Interviewer: The target is large ribosomal subunit protein uL24 from Armatimonadota.

Target sequence: MYTPPKKKGPRAVPVRYEGKIRLRAGDLIRVISGKDKGKEGTITRVLPATGKVVVEGLNIAIKHQKPRQQANPAAQQESGRIEISMPLHISKVQLIDKDAKNAVTRIGVKLDASGNRVRYAKKSGGVIDNG

Starting minibinder: GLYEKLSEEDKKIFDFHKKMYKKYKDLALKGELSDDDYVIFDSFKKIMSKFKEEGSPMYELTKEIRKDAEIILKDYEEKFLKENQ

Folding the sequences together gives this model.
Amino acid sequence: MYTPPKKKGPRAVPVRYEGKIRLRAGDLIRVISGKDKGKEGTITRVLPATGKVVVEGLNIAIKHQKPRQQANPAAQQESGRIEISMPLHISKVQLIDKDAKNAVTRIGVKLDASGNRVRYAKKSGGVIDNG
Amino acid sequence: GLYEKLSEEDKKIFDFHKKMYKKYKDLALKGELSDDDYVIFDSFKKIMSKFKEEGSPMYELTKEIRKDAEIILKDYEEKFLKENQ
């Protein structure tokens, strides 16, 4: 049975992100730089300590859970293949603003009529789908 | 015992997950589990959670691994992913 160390061990996260992250799981984003530039996807997880997000279907790494058959690439592709969406730094993505013809936008925060803090797309002014 | 009851395909799958578990457990104990490692290991844990047939050899063989993976991943989340609300 695994028992976590009571104290933080040696630093495993080489670069910490110090800013606030306004992106949330469920946000639709477009990649604005790097190998997936122009592709779109939904954020599945936010990693605030390093300023990264995981986006469904983007930045794919492939792992094989069974020994591969070297002589037949098609069999290798179908057997035991696992596709994993790896973390992307938030600087590589921006929110898609559906109220601005799907243009990318920065995110602001404002108060709604009930006094609750809500996120809005700066390009259109529209409240982002979660309220 | 239970391992010998597995099909040859299931033996290979179990061996893979046991090997990956040992790797990520070692990284976690050293405090060296990265964001990439966390995402990969979480994906493997989710695959193992599909071994749902209670009492089957695969379910019983992976039981402690699945329990420990949950603890390792939760500890990482509490230490590194629970930033600013």

Designer: All structures and effects on binding here are computed predictions, not measurements.

Interviewer: The first step pairs E9Q and F16M in the binder's first helix. E9 forms a salt bridge with target K66, and F16 rests against target H64 and Q65. What is the expected effect?

Designer: Binding is expected to weaken, so the starting sequence stays the parent. Neither new residue holds a steady target contact, and either loss could be responsible.

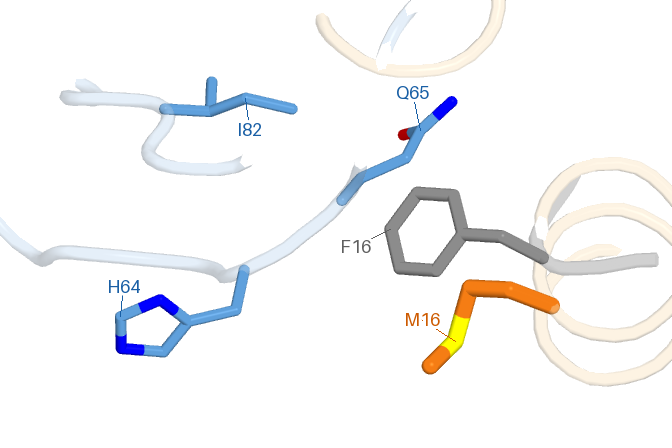
F16M near target H64, Q65 and I82, with the old side chain gray, the new one orange and target residues blue. These views use one predicted model apiece and draw its polar contacts as dashes; the discussion ignores those that don't recur across predictions.

Interviewer: Binder L29, in the same helix, packs against target Y2. Is L29I good or bad for binding?

Designer: Good, by prediction, and this becomes the parent sequence. I29 still meets Y2, and binder E9 gains packing against target K66. Isoleucine's branching may suit the tyrosine ring, though the contacts don't settle why.

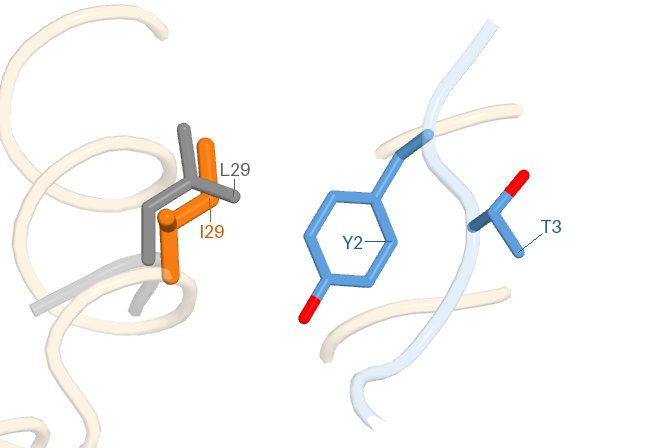
L29I beside target Y2 and T3.

Interviewer: L81, in the binder's third helix, lies against target L47. Does L81V make a worse binder than the parent sequence?

Designer: Yes, it is predicted to bind worse and is dropped. V81 only grazes target residues 45 to 48, and binder Y38 shifts its packing from target R45 to L47. Valine is probably too short for this hydrophobic contact.

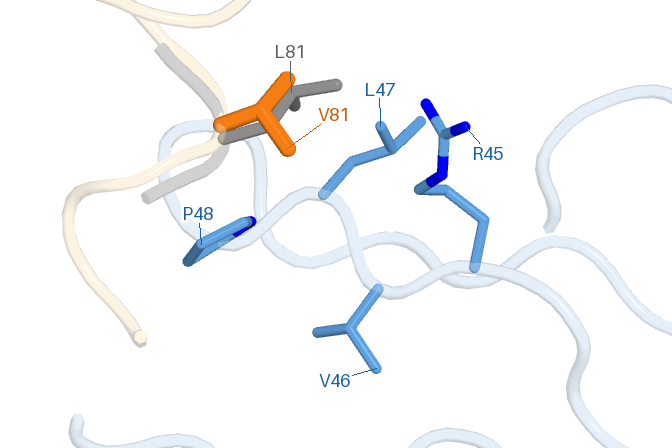
L81V with target R45, V46, L47 and P48.

Interviewer: Binder E77, in the third helix, pairs with target R45, while loop residue N84 brushes target I21 and P48. Would I regret ordering E77D with N84L?

Designer: Probably; predicted binding falls sharply, so neither is kept. Yet D77 retains the salt bridge and L84 packs against P48. The contacts don't explain the drop, and neither mutation can be singled out.

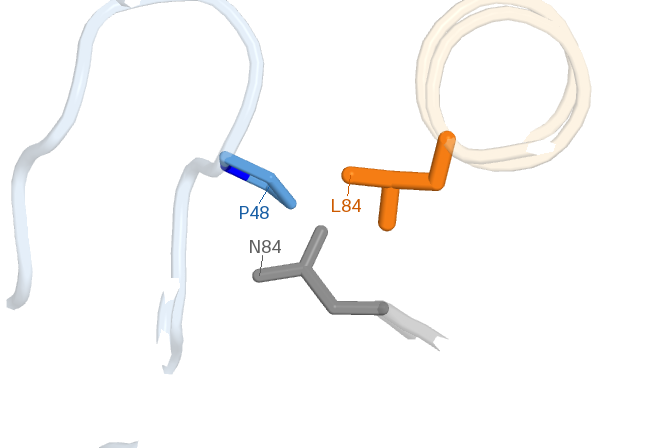
N84L near target P48, with the old binder laid onto the new pose.

Interviewer: What should I expect from E9D with L81K? Binder E9 bridges to target K66 and packs against it, and L81 touches target L47.

Designer: Weaker predicted binding, so the parent sequence stands. D9 keeps the bridge without the packing, and K81 has no stable contact. Lysine is a poor chemical match for L47, but the shorter acid may also contribute.

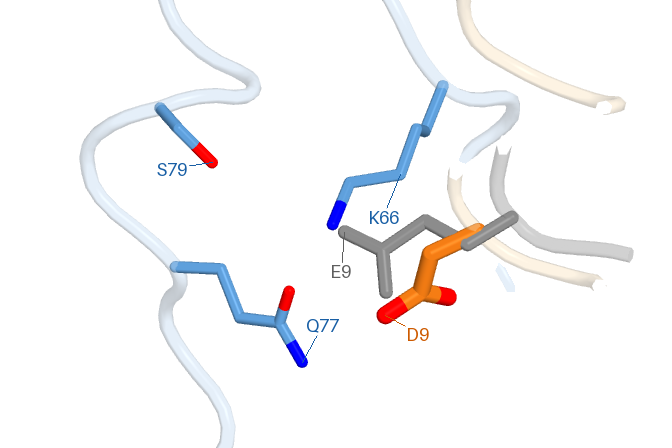
E9D with target K66, Q77 and S79.

Interviewer: Y38, in the binder's second helix, packs against target R45 and hydrogen-bonds to it. Good or bad: Y38F?

Designer: Bad, in the prediction, and it is discarded. The ring still meets R45, but the hydrogen bond goes with the hydroxyl. A new salt bridge from binder D42 to R45 apparently doesn't compensate.

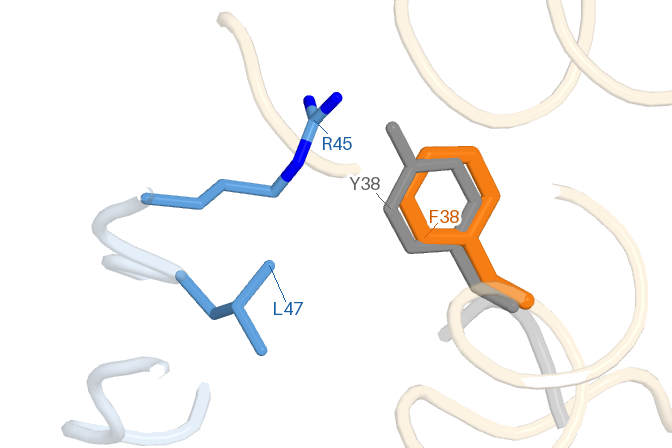
Y38F beside target R45 and L47.

Interviewer: E9L replaces the binder glutamate that packs and pairs with target K66. Is that worse than the parent sequence?

Designer: Yes, predicted binding is far worse, and E9 stays. L9 makes no lasting target contact. Leucine offers the lysine's amino group neither a charge nor a hydrogen bond, which likely explains the loss.

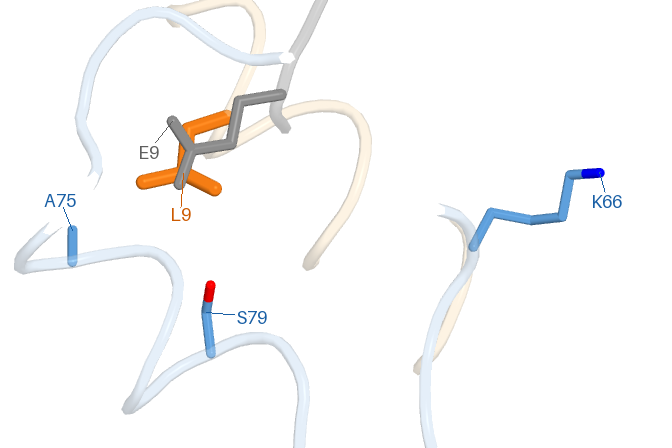
E9L with target K66, A75 and S79.

Interviewer: E9N changes that same partner of target K66, together with E32K in a binder loop that has no steady contact there. Would I regret this order?

Designer: Not really; predicted binding is about the same, and the parent sequence is retained. N9 hydrogen-bonds to K66 and packs against it, while K32 finds no steady partner. A well-placed neutral polar group may therefore suffice, although E32K could mask a cost.

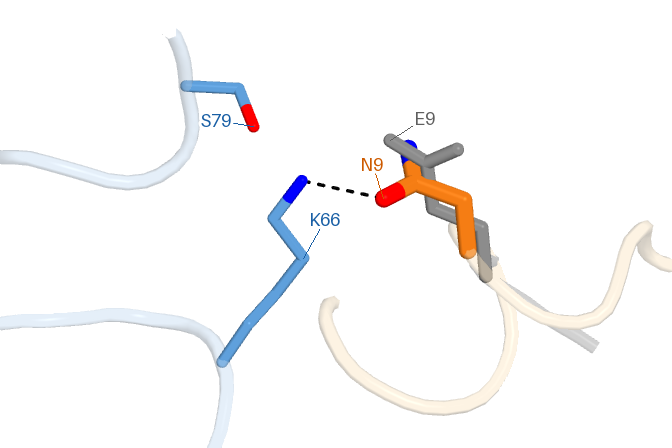
E9N near target K66 and S79.

Interviewer: Binder D36, in the second helix, touches target M86 and P87. F80, in the third, skims target K8, P48 and A49. What is expected of D36E with F80Y?

Designer: They are expected to enhance binding, and both enter the parent sequence. E36 keeps its packing and adds a salt bridge to target K52, plausibly through its extra reach. Y80 settles against target R11. Either or both could account for the gain.

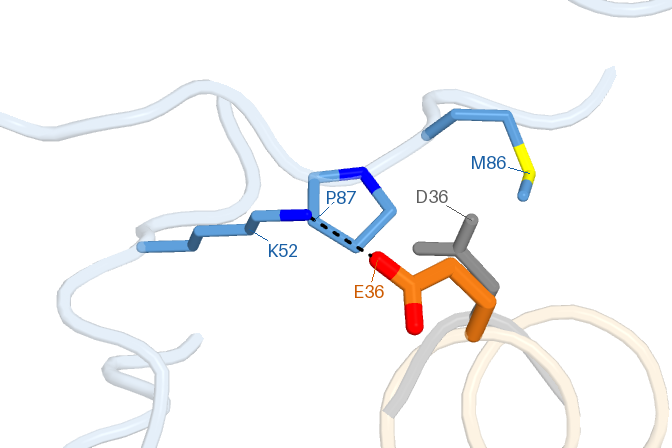
D36E with target K52, M86 and P87.

Interviewer: Binder V39, in the second helix, sits against target V54 and P87. Is V39I good or bad?

Designer: Very bad for predicted binding, so valine stays. I39 touches the same residues. Elsewhere, binder I40 gains packing with target K63 and binder Y76 loses it with target R11. The site may be too snug for another carbon, nudging the binder out of position.

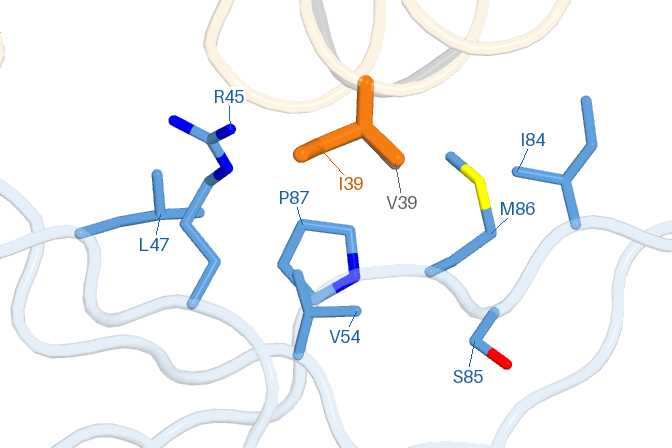
V39I among target residues including V54, M86 and P87.

Interviewer: In the binder's third helix, D68 packs against target M1 and Y2 and hydrogen-bonds to Y2's backbone. K79 bonds to the backbone of target P5. Is the binder worse after D68I with K79I?

Designer: Yes, far worse by prediction, and both are dropped. I68 touches Y2 and I79 touches target K7, but isoleucine side chains cannot make hydrogen bonds. Binder K12 and I13 also lose their packing against target P67 and K66. The polar links to the target's N-terminal stretch probably matter, though their shares are unknown.

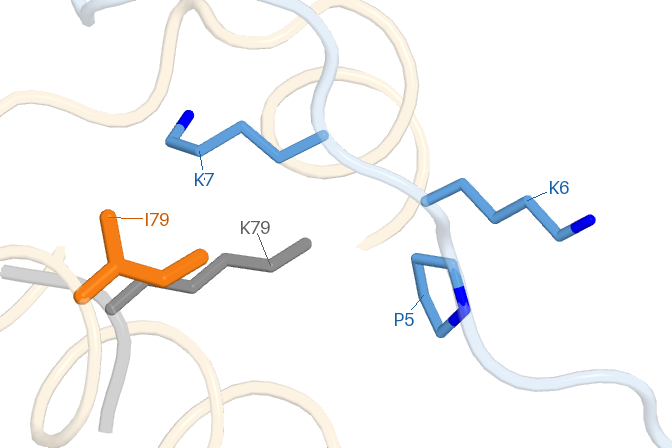
K79I beside target P5, K6 and K7.

Interviewer: Binder I47, in the second helix, contacts target I82, and binder L81 contacts target L47. Would I regret I47F with L81F?

Designer: Probably; modelled binding gets worse, so neither carries forward. F47 additionally reaches target Q65, and F81 adds target R45 and P48. However, binder D35 and Y76 lose polar links to target R11, E36 loses its bridge to target K52, and binder K46 approaches the like-charged R45. The added bulk may displace better interactions.

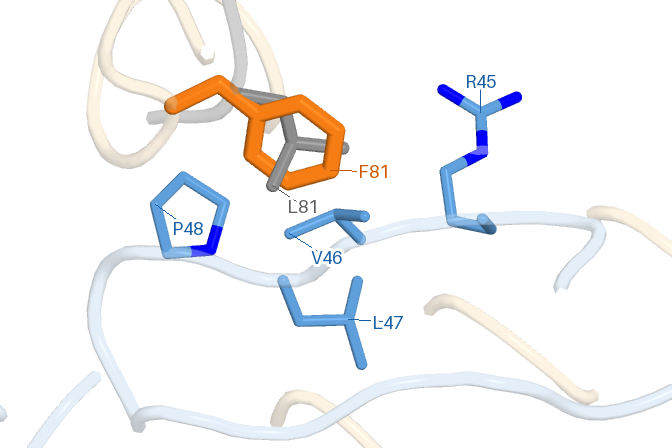
L81F with target R45, V46, L47 and P48.

Interviewer: What is the expected effect of Y38W, at the binder tyrosine that packs and hydrogen-bonds with target R45?

Designer: A large predicted loss, leaving the parent sequence unchanged. The complex has no reliable modelled arrangement, so I cannot describe new contacts. Considering Y38F too, this site seems to favor both tyrosine's size and its hydroxyl.

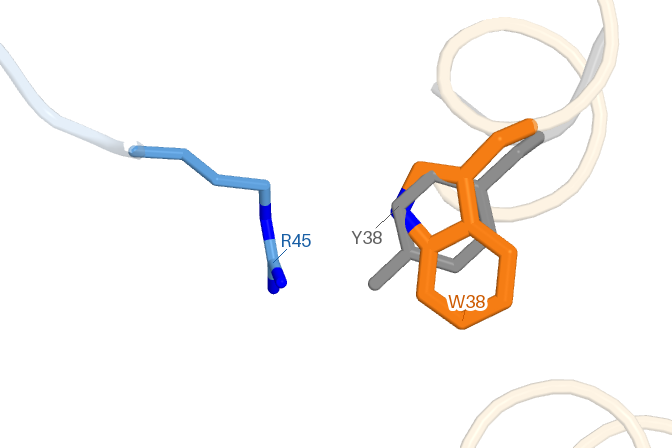
Y38W near target R45.

Interviewer: Binder E77 forms a salt bridge with target R45. Good or bad: E77F?

Designer: Predicted to be very bad, and it is set aside. No trustworthy placement emerges. Removing the arginine's acidic partner is a plausible cause, though the earlier E77D pair suggests that keeping the bridge is no guarantee.

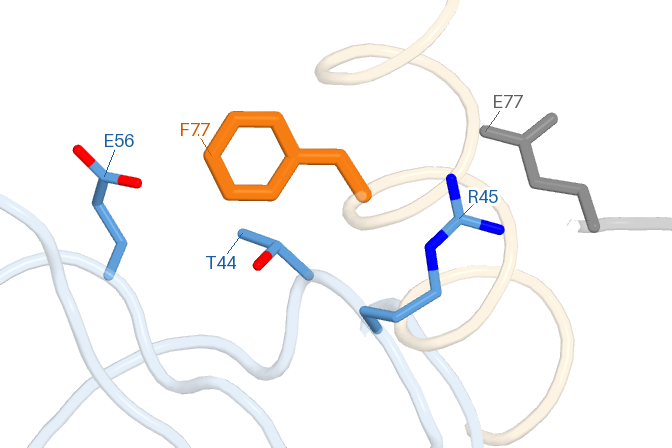
E77F near target T44, R45 and E56, with the variant laid onto the earlier design's pose.

Interviewer: Binder D35, in the second helix, bridges to target R11, touches L47 and hydrogen-bonds to T50. Does D35K bind worse than the parent sequence?

Designer: Yes, it is predicted to bind far worse, so D35 remains. How this variant would dock is uncertain. Reversing the charge near target R11 and K52 probably turns attraction into repulsion.

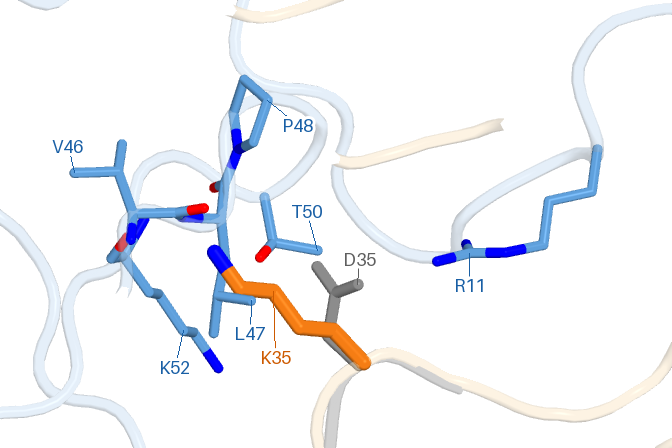
D35K near target R11, L47, T50 and K52, with the variant laid onto the earlier design's pose.

Interviewer: I13, in the binder's first helix, packs against target Q65 and K66. Is I13Y an order I'd regret?

Designer: Probably; computed binding drops steeply, and isoleucine is kept. Y13 touches only Q65, binder E9 loses K66, and binder F44 loses target K63. The larger ring may disturb this patch, and new contacts from binder N84 apparently don't offset that.

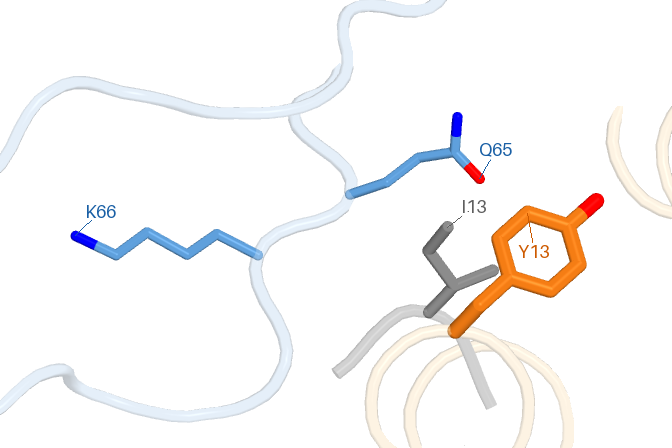
I13Y beside target Q65 and K66.

Interviewer: What do you expect from E9L with E36A? Binder E9 pairs with target K66, while E36 pairs with target K52 and packs against M86 and P87.

Designer: Greatly diminished predicted binding, so both are rejected. L9 packs against K66 without a salt bridge, and A36 hardly reaches M86 and P87. Binder D35 switches from target R11 to K52, and Y76 loses R11 too. E9L alone already has a large predicted cost, so alanine's share is unclear.

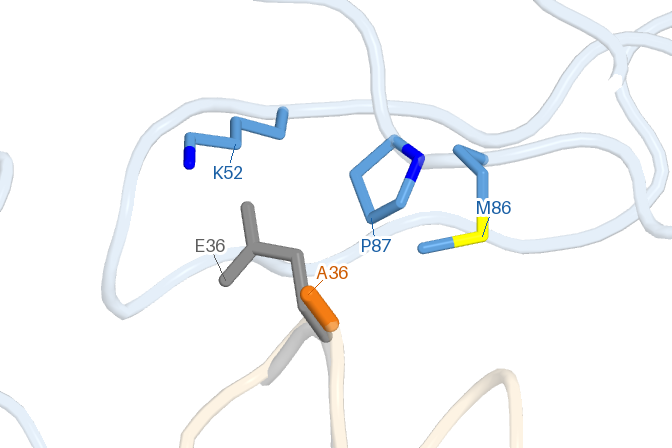
E36A with target K52, M86 and P87.

Interviewer: Which design comes out best overall?

Designer: The one carrying L29I, D36E and F80Y. It has a confidently modelled interface and is predicted to bind far better than the start.

Final sequence: GLYEKLSEEDKKIFDFHKKMYKKYKDLAIKGELSDEDYVIFDSFKKIMSKFKEEGSPMYELTKEIRKDAEIILKDYEEKYLKENQ

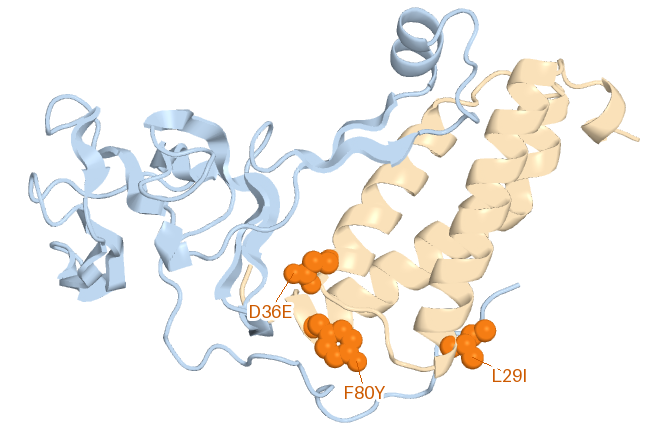
The final complex, with the target pale blue, the binder pale orange and side chains that differ from the start as orange spheres.

Interviewer: What does this target want from a binder?

Designer: The predictions favor acidic and polar partners for its basic residues: binder D35 for target R11, E36 for K52, and E77 and Y38 for R45. Binder position 9 needs a polar contact with target K66, from glutamate or possibly asparagine. Binder Y76 and Y80 also meet R11, while D68 and K79 hydrogen-bond to the target's N-terminal backbone.

They also favor closely fitted hydrophobic residues: binder I13 against target Q65 and K66, I29 against Y2, V39 against V54 and P87, and L81 against L47. Binder F16, I40, F44 and I47 cover the target's K63 to Q65 and I82 to M86 stretches, though no step tests them singly.

The predictions argue against a positive charge at binder position 35, hydrophobic replacements at 9 or 77, extra bulk at 13, 38 or 39, losing the hydroxyl at 38, and shortening 81. Added contacts can still come with weaker predicted binding when established polar pairs are lost.